The target is the cytochrome c-type biogenesis protein H Ig-like domain-containing protein from Nitrospirota.

Target sequence: MADKFLRRCGLLAFGVVLAVAASAQAEPAASVKPIGQSLAISGKVSIAPSLAGKGSATDTLFVFARETSGPPMPVAIMRATKKDLPFTFRLDDSNSMMPSRTLSSVAMVVIVARLSKSGQAMPQSGDLEGMSQPVKPGTDGVTIVIDRERP

Starting minibinder: QPITKKDAEDFMVEKAMEALKEQKRQKKEGKPSPEFKAGLKQFKKDAAQIKKGGRLEELLKLLN

Backbone model:
């Protein structure tokens, strides 16, 4: 009977469409990344609703990149205030703390956002933090949620 | 906003304290690794560009 054979051919055609869709899942992030002479990381910092009421609107926000290898080293740092949240940030070599090691000179970093109740960069119990996943210099759209309190 | 000189010093002091903890851990397990020693040499060079003297220099003297 031709009907049963045609239904099987229809399923095979559907399988071919799935194969094309799988081909479209090739790593698109590797295909487009405009790279200038100096690489930056940009993104947005927000605060978890459960923590939003903690601290003062004038509390200092530190946003910094640290290396993922060896002892963690901050390679780019900036400051803002809690009232700037949600905060759109850009870190590049102009934010370098150490002239010998810049953001664009390292392979992988984690972006840390810390709300400091003292206003000092030294971390203290009660400061609020969030971190990104490891990212490469030149990454855009990094999302960081301040979602924990330092013990 | 750029960080202040005090902010930079505080970050370096924090890293020096972390390095001291790691040095103590590695010395308990034997000799510190060549990689750790190389990273420490670079860290000391960088720290001197931030501030000479004070708490940072005292901590750096404890790092071999």
């Amino acid at each position: 009977m031709a009907d049963k054979f045609l239904r099987r051919c229809g399923l095979l055609a559907f399988g071919v469409v799935l194969a094309v869709a799988a081909s479209a899942q090739a790593e698109p992030a590797a295909s487009v990344k405009p790279i200038g002479q100096s690489l930056a990381i940009s993104g947005k910092v927000s605060i978890a609703p459960s923590l939003a009421g903690k601290g003062s609107a004038t509390d200092t926000l530190f946003v910094f990149a640290r290396e993922t290898s060896g002892p963690p080293m901050p390679v780019a740092i900036m400051r803002a205030t809690k009232k700037d949240l949600p905060f759109t940030f850009r870190l590049d070599d102009s934010n370098s703390m150490m002239p010998s090691r810049t953001l664009s000179s390292v392979a992988m970093v984690v972006i840390v956002a810390r709300l400091s109740k003292s206003g000092q960069a030294m971390p203290q119990s009660g400061d609020l933090e969030g971190m990104s996943q490891p990212v490469k210099p030149g990454t855009d759209g990094v999302t960081i949620v301040i979602d924990r309190e330092r013990p | 906003q750029p960080i202040t000189k005090k902010d930079a010093e505080d970050f370096m002091v924090e890293k020096a304290m972390e390095a001291l903890k790691e040095q103590k851990r590695q010395k308990k397990e034997g000799k510190p690794s060549p990689e750790f020693k190389a990273g420490l040499k670079q860290f000391k060079k960088d720290a001197a560009q931030i501030k000479k003297g004070g708490r940072l220099e005292e901590l750096l003297k404890l790092l071999n």

Every structure and binding outcome here is predicted rather than measured.

Q: The binder's Gln1 makes a backbone hydrogen bond with target Arg79, which Pro2 grazes. Its Lys15 rests on target Pro72 and Pro74, and its Leu59 has no lasting contact. Do Q1M, P2E, K15Y and L59F together weaken or strengthen predicted binding?

A: They strengthen it, and this design becomes the parent. Met1 keeps the hydrogen bond, and Tyr15 lies against target Pro71, Pro72 and Met73. Binder Ala19 and Glu22 also reach Pro71, while Glu14 gains a salt bridge with target Arg114. An aromatic ring plausibly suits this proline-rich loop, though no substitution is tested alone.

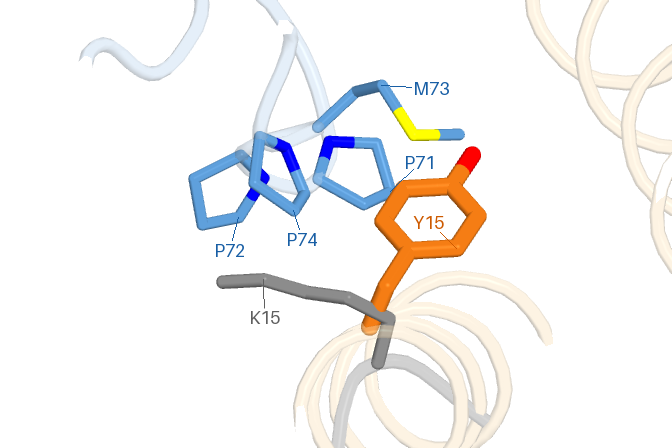
K15Y beside target Pro71, Pro72, Met73 and Pro74, with the old side chain gray, the new one orange and target residues blue. Only one of the repeated predictions is pictured each time, with dashes for its possible hydrogen bonds; a bond that most other predictions lack is treated as absent in the text.

Q: Binder Ala8 touches target Met97, and Arg55 brushes target Met122. Do A8W and R55W bring stronger predicted binding than the parent's?

A: No, it weakens. Trp8 still touches Met97, while Trp55 finds no steady partner. The added bulk may be poorly accommodated.

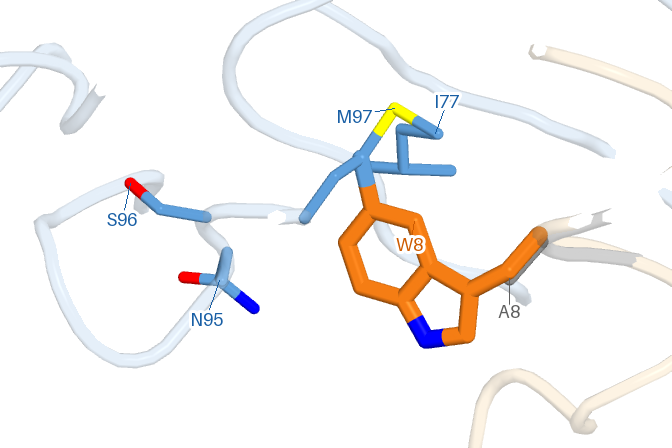
A8W near target Ile77, Asn95, Ser96 and Met97.

Q: Is modelled binding preserved, improved or reduced when R55L alone replaces that arginine beside target Met122?

A: Preserved, and the parent stays. Leu55 makes no steady contact, suggesting that the arginine's light touch matters little.

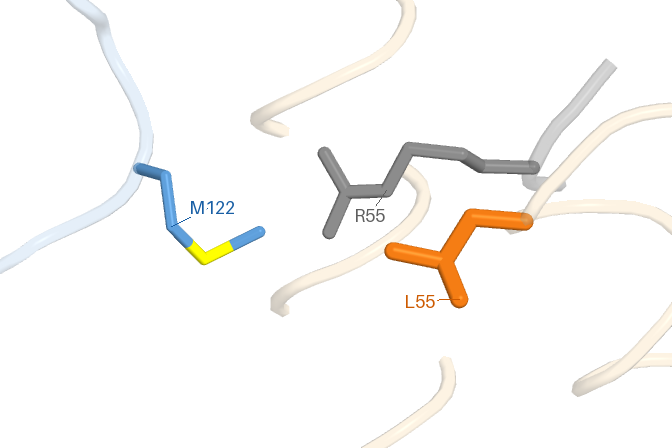
R55L with target Met122.

Q: Binder Tyr15 covers target Pro71 through Met73, and Ala19 meets Pro71. For predicted binding, is Y15R with A19V an upgrade or a downgrade?

A: A downgrade. Arg15 hydrogen-bonds to the target's Pro72 backbone but approaches target Arg66, which may repel it. Val19 stays on Pro71, while binder Glu22 and Phe36 lose that proline. Either substitution could contribute.

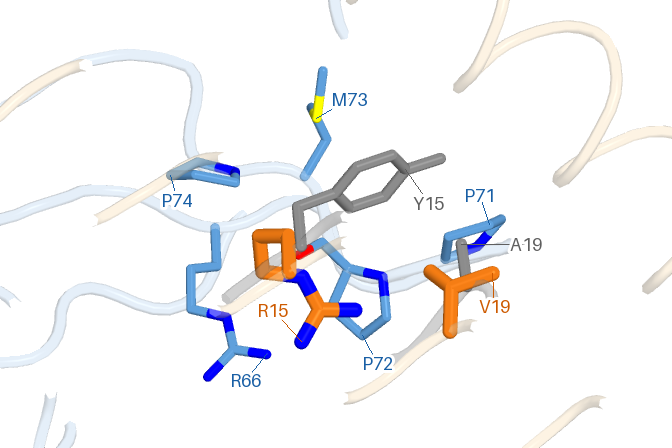
Y15R and A19V near target Arg66 and Pro71 through Pro74.

Q: Binder Gly39, in the second helix, has no regular target partner. Does G39R weaken or strengthen computed binding?

A: It strengthens it, giving a new parent. Arg39 only skims target Ser69 and Gly70, while binder Tyr15 gains target Pro74. A long side chain may help enclose this loop, but these contacts do not clearly explain the gain.

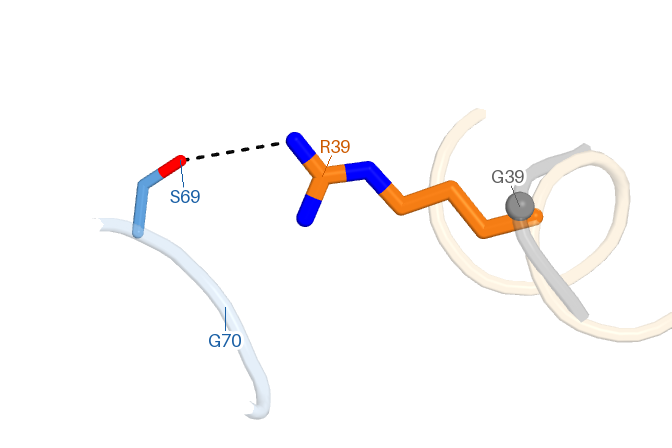
G39R beside target Ser69 and Gly70.

Q: Binder Glu14 pairs with target Arg114 and rests on target Met122 and Pro123, while Ala19 now just grazes target Pro71. Do E14D and A19V bring stronger predicted binding?

A: No, it weakens. Asp14 keeps the packing without the salt bridge. Val19 has no steady contact, and binder Phe36 and Phe43 lose target Pro71 and Met73, respectively. Valine, a relatively poor helix former, may disturb the fit there.

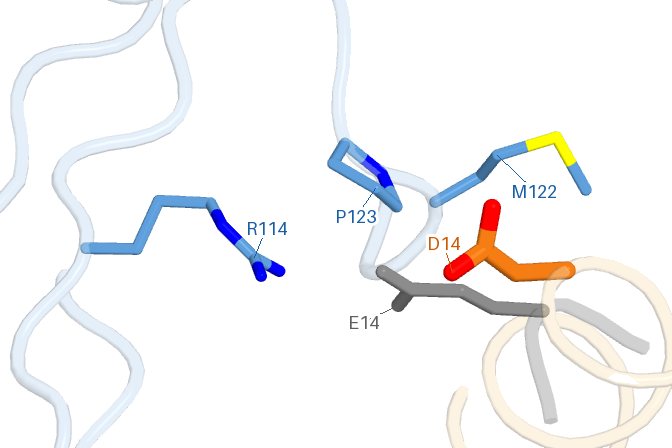
E14D with target Arg114, Met122 and Pro123.

Q: Binder Asp7 sits against target Phe62 and Ala121 and forms a salt bridge with target Arg79, as Glu14 does with target Arg114. Is expected binding preserved, improved or reduced following D7I and E14N?

A: Reduced. Ile7 retains Phe62 and Asn14 retains target Met122, but both salt bridges vanish. Removing both acids probably leaves the target's arginines poorly compensated.

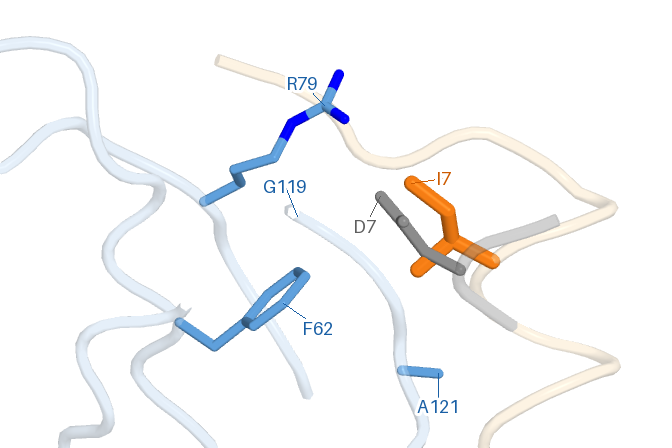
D7I near target Phe62, Arg79, Gly119 and Ala121.

Q: Binder Asp7 pairs with target Arg79, and Asp10 lies on target Ala121 and Met122. Is D7E with D10R a predicted upgrade or downgrade?

A: A large downgrade. Glu7 keeps the salt bridge but loses Ala121, and Arg10 shifts to target Gln120. The longer side chains may fit poorly against this loop.

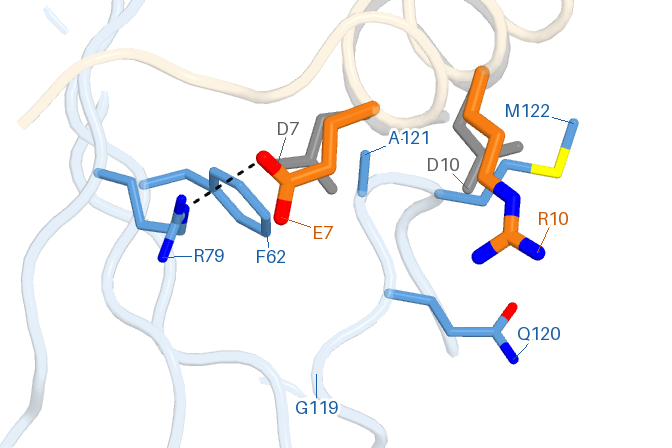
D7E and D10R with target Phe62, Arg79 and Gly119 through Met122.

Q: Binder Phe36 leans on target Pro71. Does F36D weaken or strengthen modelled binding?

A: It weakens it. Asp36 still reaches Pro71, but a small charged group is probably a poorer partner for proline's nonpolar ring.

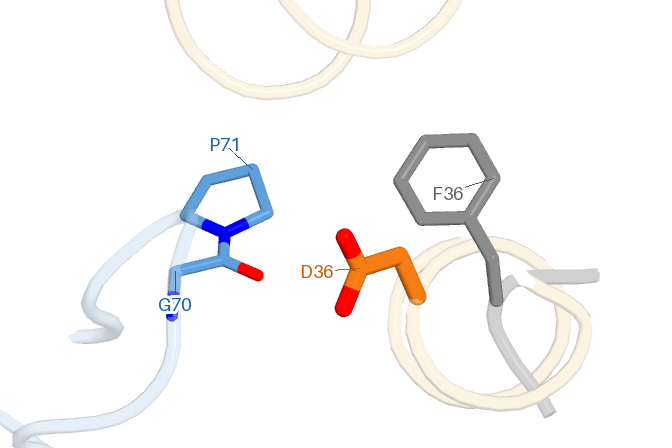
F36D beside target Gly70 and Pro71.

Q: Binder Asp10 and Glu14 meet target Met122, with Glu14 also bridging to Arg114. Binder Tyr15 spans target Pro71 through Pro74, and Glu22 touches Pro71. Do D10M, E14L, Y15S and E22L bring stronger predicted binding?

A: No, it weakens. Met10, Leu14 and Leu22 all maintain packing, but the salt bridge goes and Ser15 scarcely reaches the loop. Losing the aromatic ring is one plausible cause.

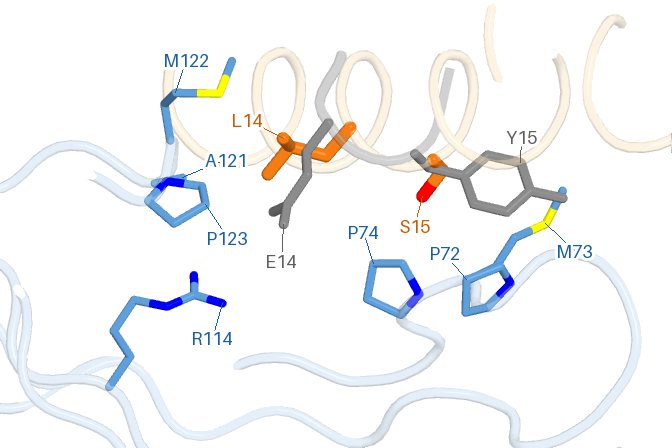
E14L and Y15S near target Pro72 through Pro74, Arg114 and Ala121 through Pro123.

Q: Binder Val13 touches target Met122. Is computed binding preserved, improved or reduced following V13E?

A: Preserved, so the parent keeps valine. Glu13 also touches Met122, perhaps through its carbon stem, leaving the charge in water.

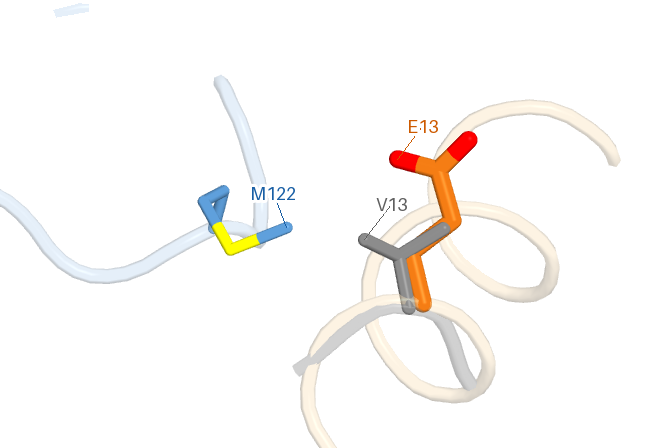
V13E beside target Met122.

Q: Binder Phe11 nestles among target Phe62, Phe64, Pro74, Ile77, Met97 and Ala121, while Asp7 pairs with target Arg79. Is D7E with F11R a predicted upgrade or downgrade?

A: A large downgrade. Glu7 keeps its partners, but Arg11 retains only Phe64 and Met97 and approaches target Arg114. Lost hydrophobic packing and charge repulsion are likely costs, though D7E may contribute too.

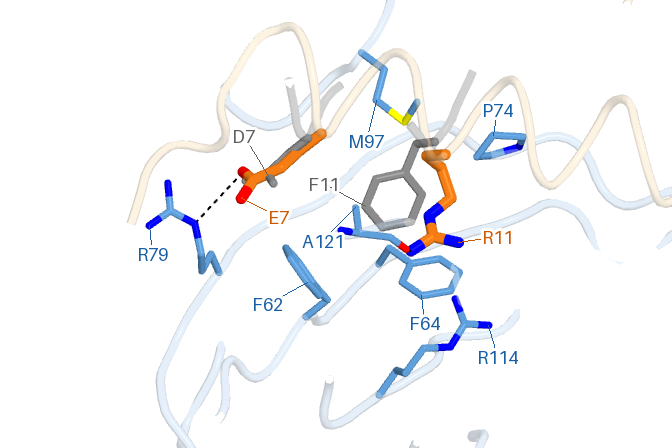
F11R and D7E among target Phe62, Phe64, Pro74, Arg79, Met97, Arg114 and Ala121.

Q: Binder Thr4 grazes target Arg79, Asp10 meets target Ala121 and Met122, Phe36 rests on target Pro71, and Arg39 skims target Ser69 and Gly70. Do T4G, D10L, F36Y and R39H weaken or strengthen predicted binding?

A: They weaken it greatly. The binder cannot be placed reliably on the target, so contacts offer no explanation.

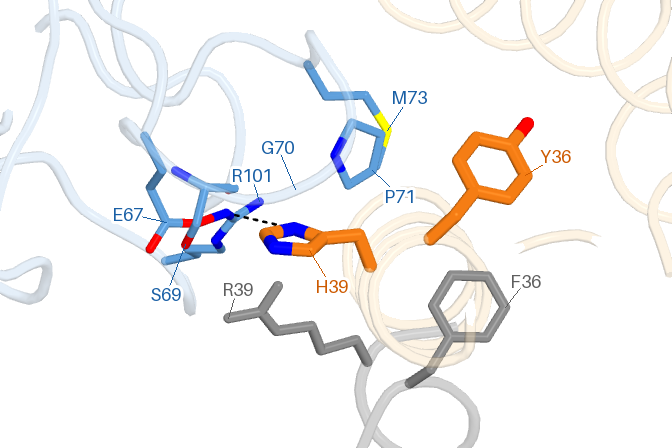
R39H and F36Y with target Glu67, Ser69, Gly70, Pro71, Met73 and Arg101.

Q: Binder Glu14 contacts target Arg114, Met122 and Pro123, and Glu18 lightly brushes target Pro71. Do E14D and E18D bring stronger modelled binding than the parent's?

A: Yes, and both are carried forward. Asp14 keeps its packing but loses the salt bridge, and Asp18 still only brushes Pro71, leaving the gain unexplained. The bridge appears dispensable, which casts suspicion on A19V in the earlier E14D round, although E18D could be compensating here.

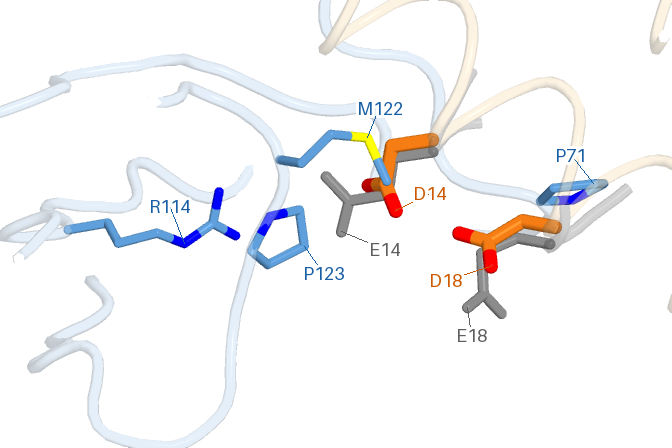
E14D and E18D with target Pro71, Arg114, Met122 and Pro123.

Q: Binder Asp7 contacts target Phe62, Arg79 and Ala121, and Glu22 rests on target Pro71. Is predicted binding preserved, improved or reduced following D7E and E22L?

A: Sharply reduced. Glu7 keeps the same partners, while Leu22 loses Pro71, which hardly explains so large a drop. Every round containing D7E fares much worse, suggesting that length matters here, but it is never tested alone.

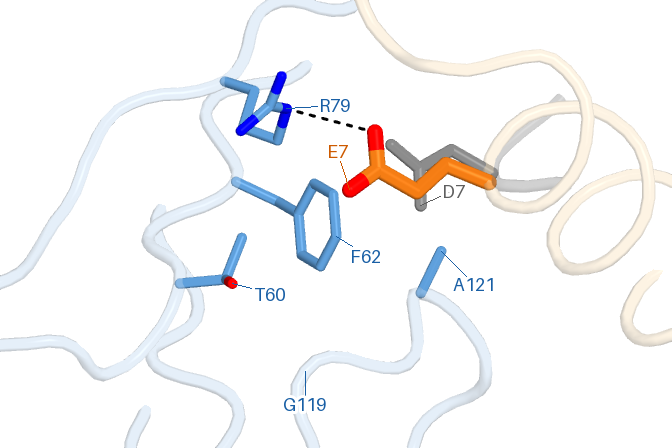
D7E near target Thr60, Phe62, Arg79, Gly119 and Ala121.

Q: Binder Glu29 has no persistent target contact. For expected binding, is E29K an upgrade or a downgrade?

A: Neither; it is a sideways move, and the parent stays. Lys29 also lies away from the target, which probably explains why reversing the charge matters little.

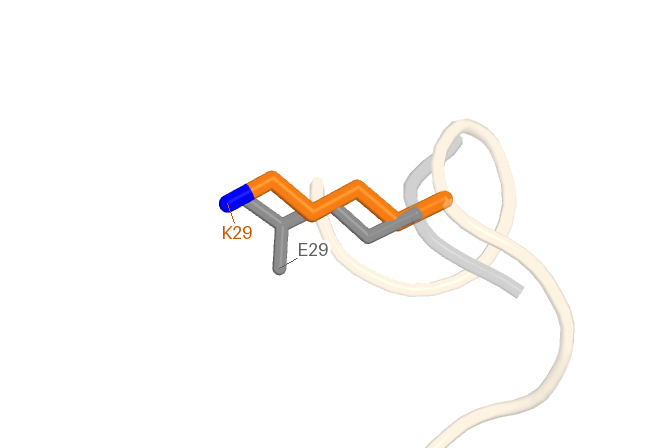
E29K, with no target residue near enough to draw.

The best design carries Q1M, P2E, E14D, K15Y, E18D, G39R and L59F. It is predicted to bind far better than the start, with a confidently modelled interface.

Final sequence: MEITKKDAEDFMVDYAMDALKEQKRQKKEGKPSPEFKARLKQFKKDAAQIKKGGRLEEFLKLLN

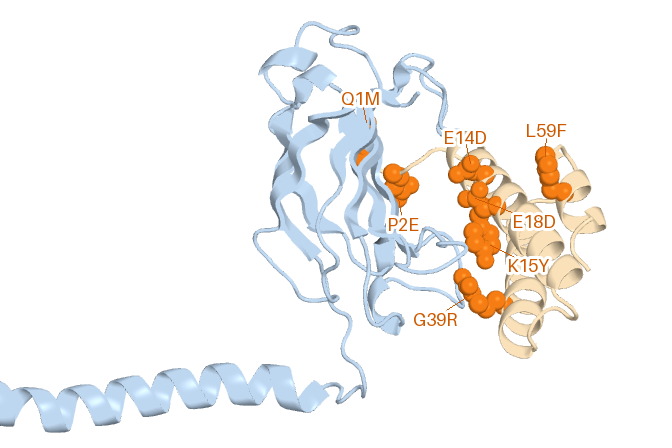
The final complex, with the target pale blue, the binder pale orange and side chains that differ from the start as orange spheres.

The predictions favor aromatic binder residues on the target's nonpolar surfaces: Phe11 in the patch around target Phe62 and Phe64, Tyr15 along target Pro71 through Pro74, and Phe36 on Pro71. Binder Met12, Phe43 and Ile50 add packing against target methionines, though they are never varied.

Around this core, they favor a short acid at binder position 7, paired with target Arg79, and aspartates at 10 and 14 along target Ala121 through Pro123. They also favor arginine at binder position 39, which in the final model forms a salt bridge with target Glu67 and hydrogen-bonds to the Pro71 backbone.

The predictions disfavor designs that remove the core aromatics, place arginine near target Arg66 or Arg114, lengthen or neutralize binder Asp7, or put valine at binder position 19, although most of that evidence comes from combined substitutions. Binder positions 13, 29 and 55 appear more forgiving.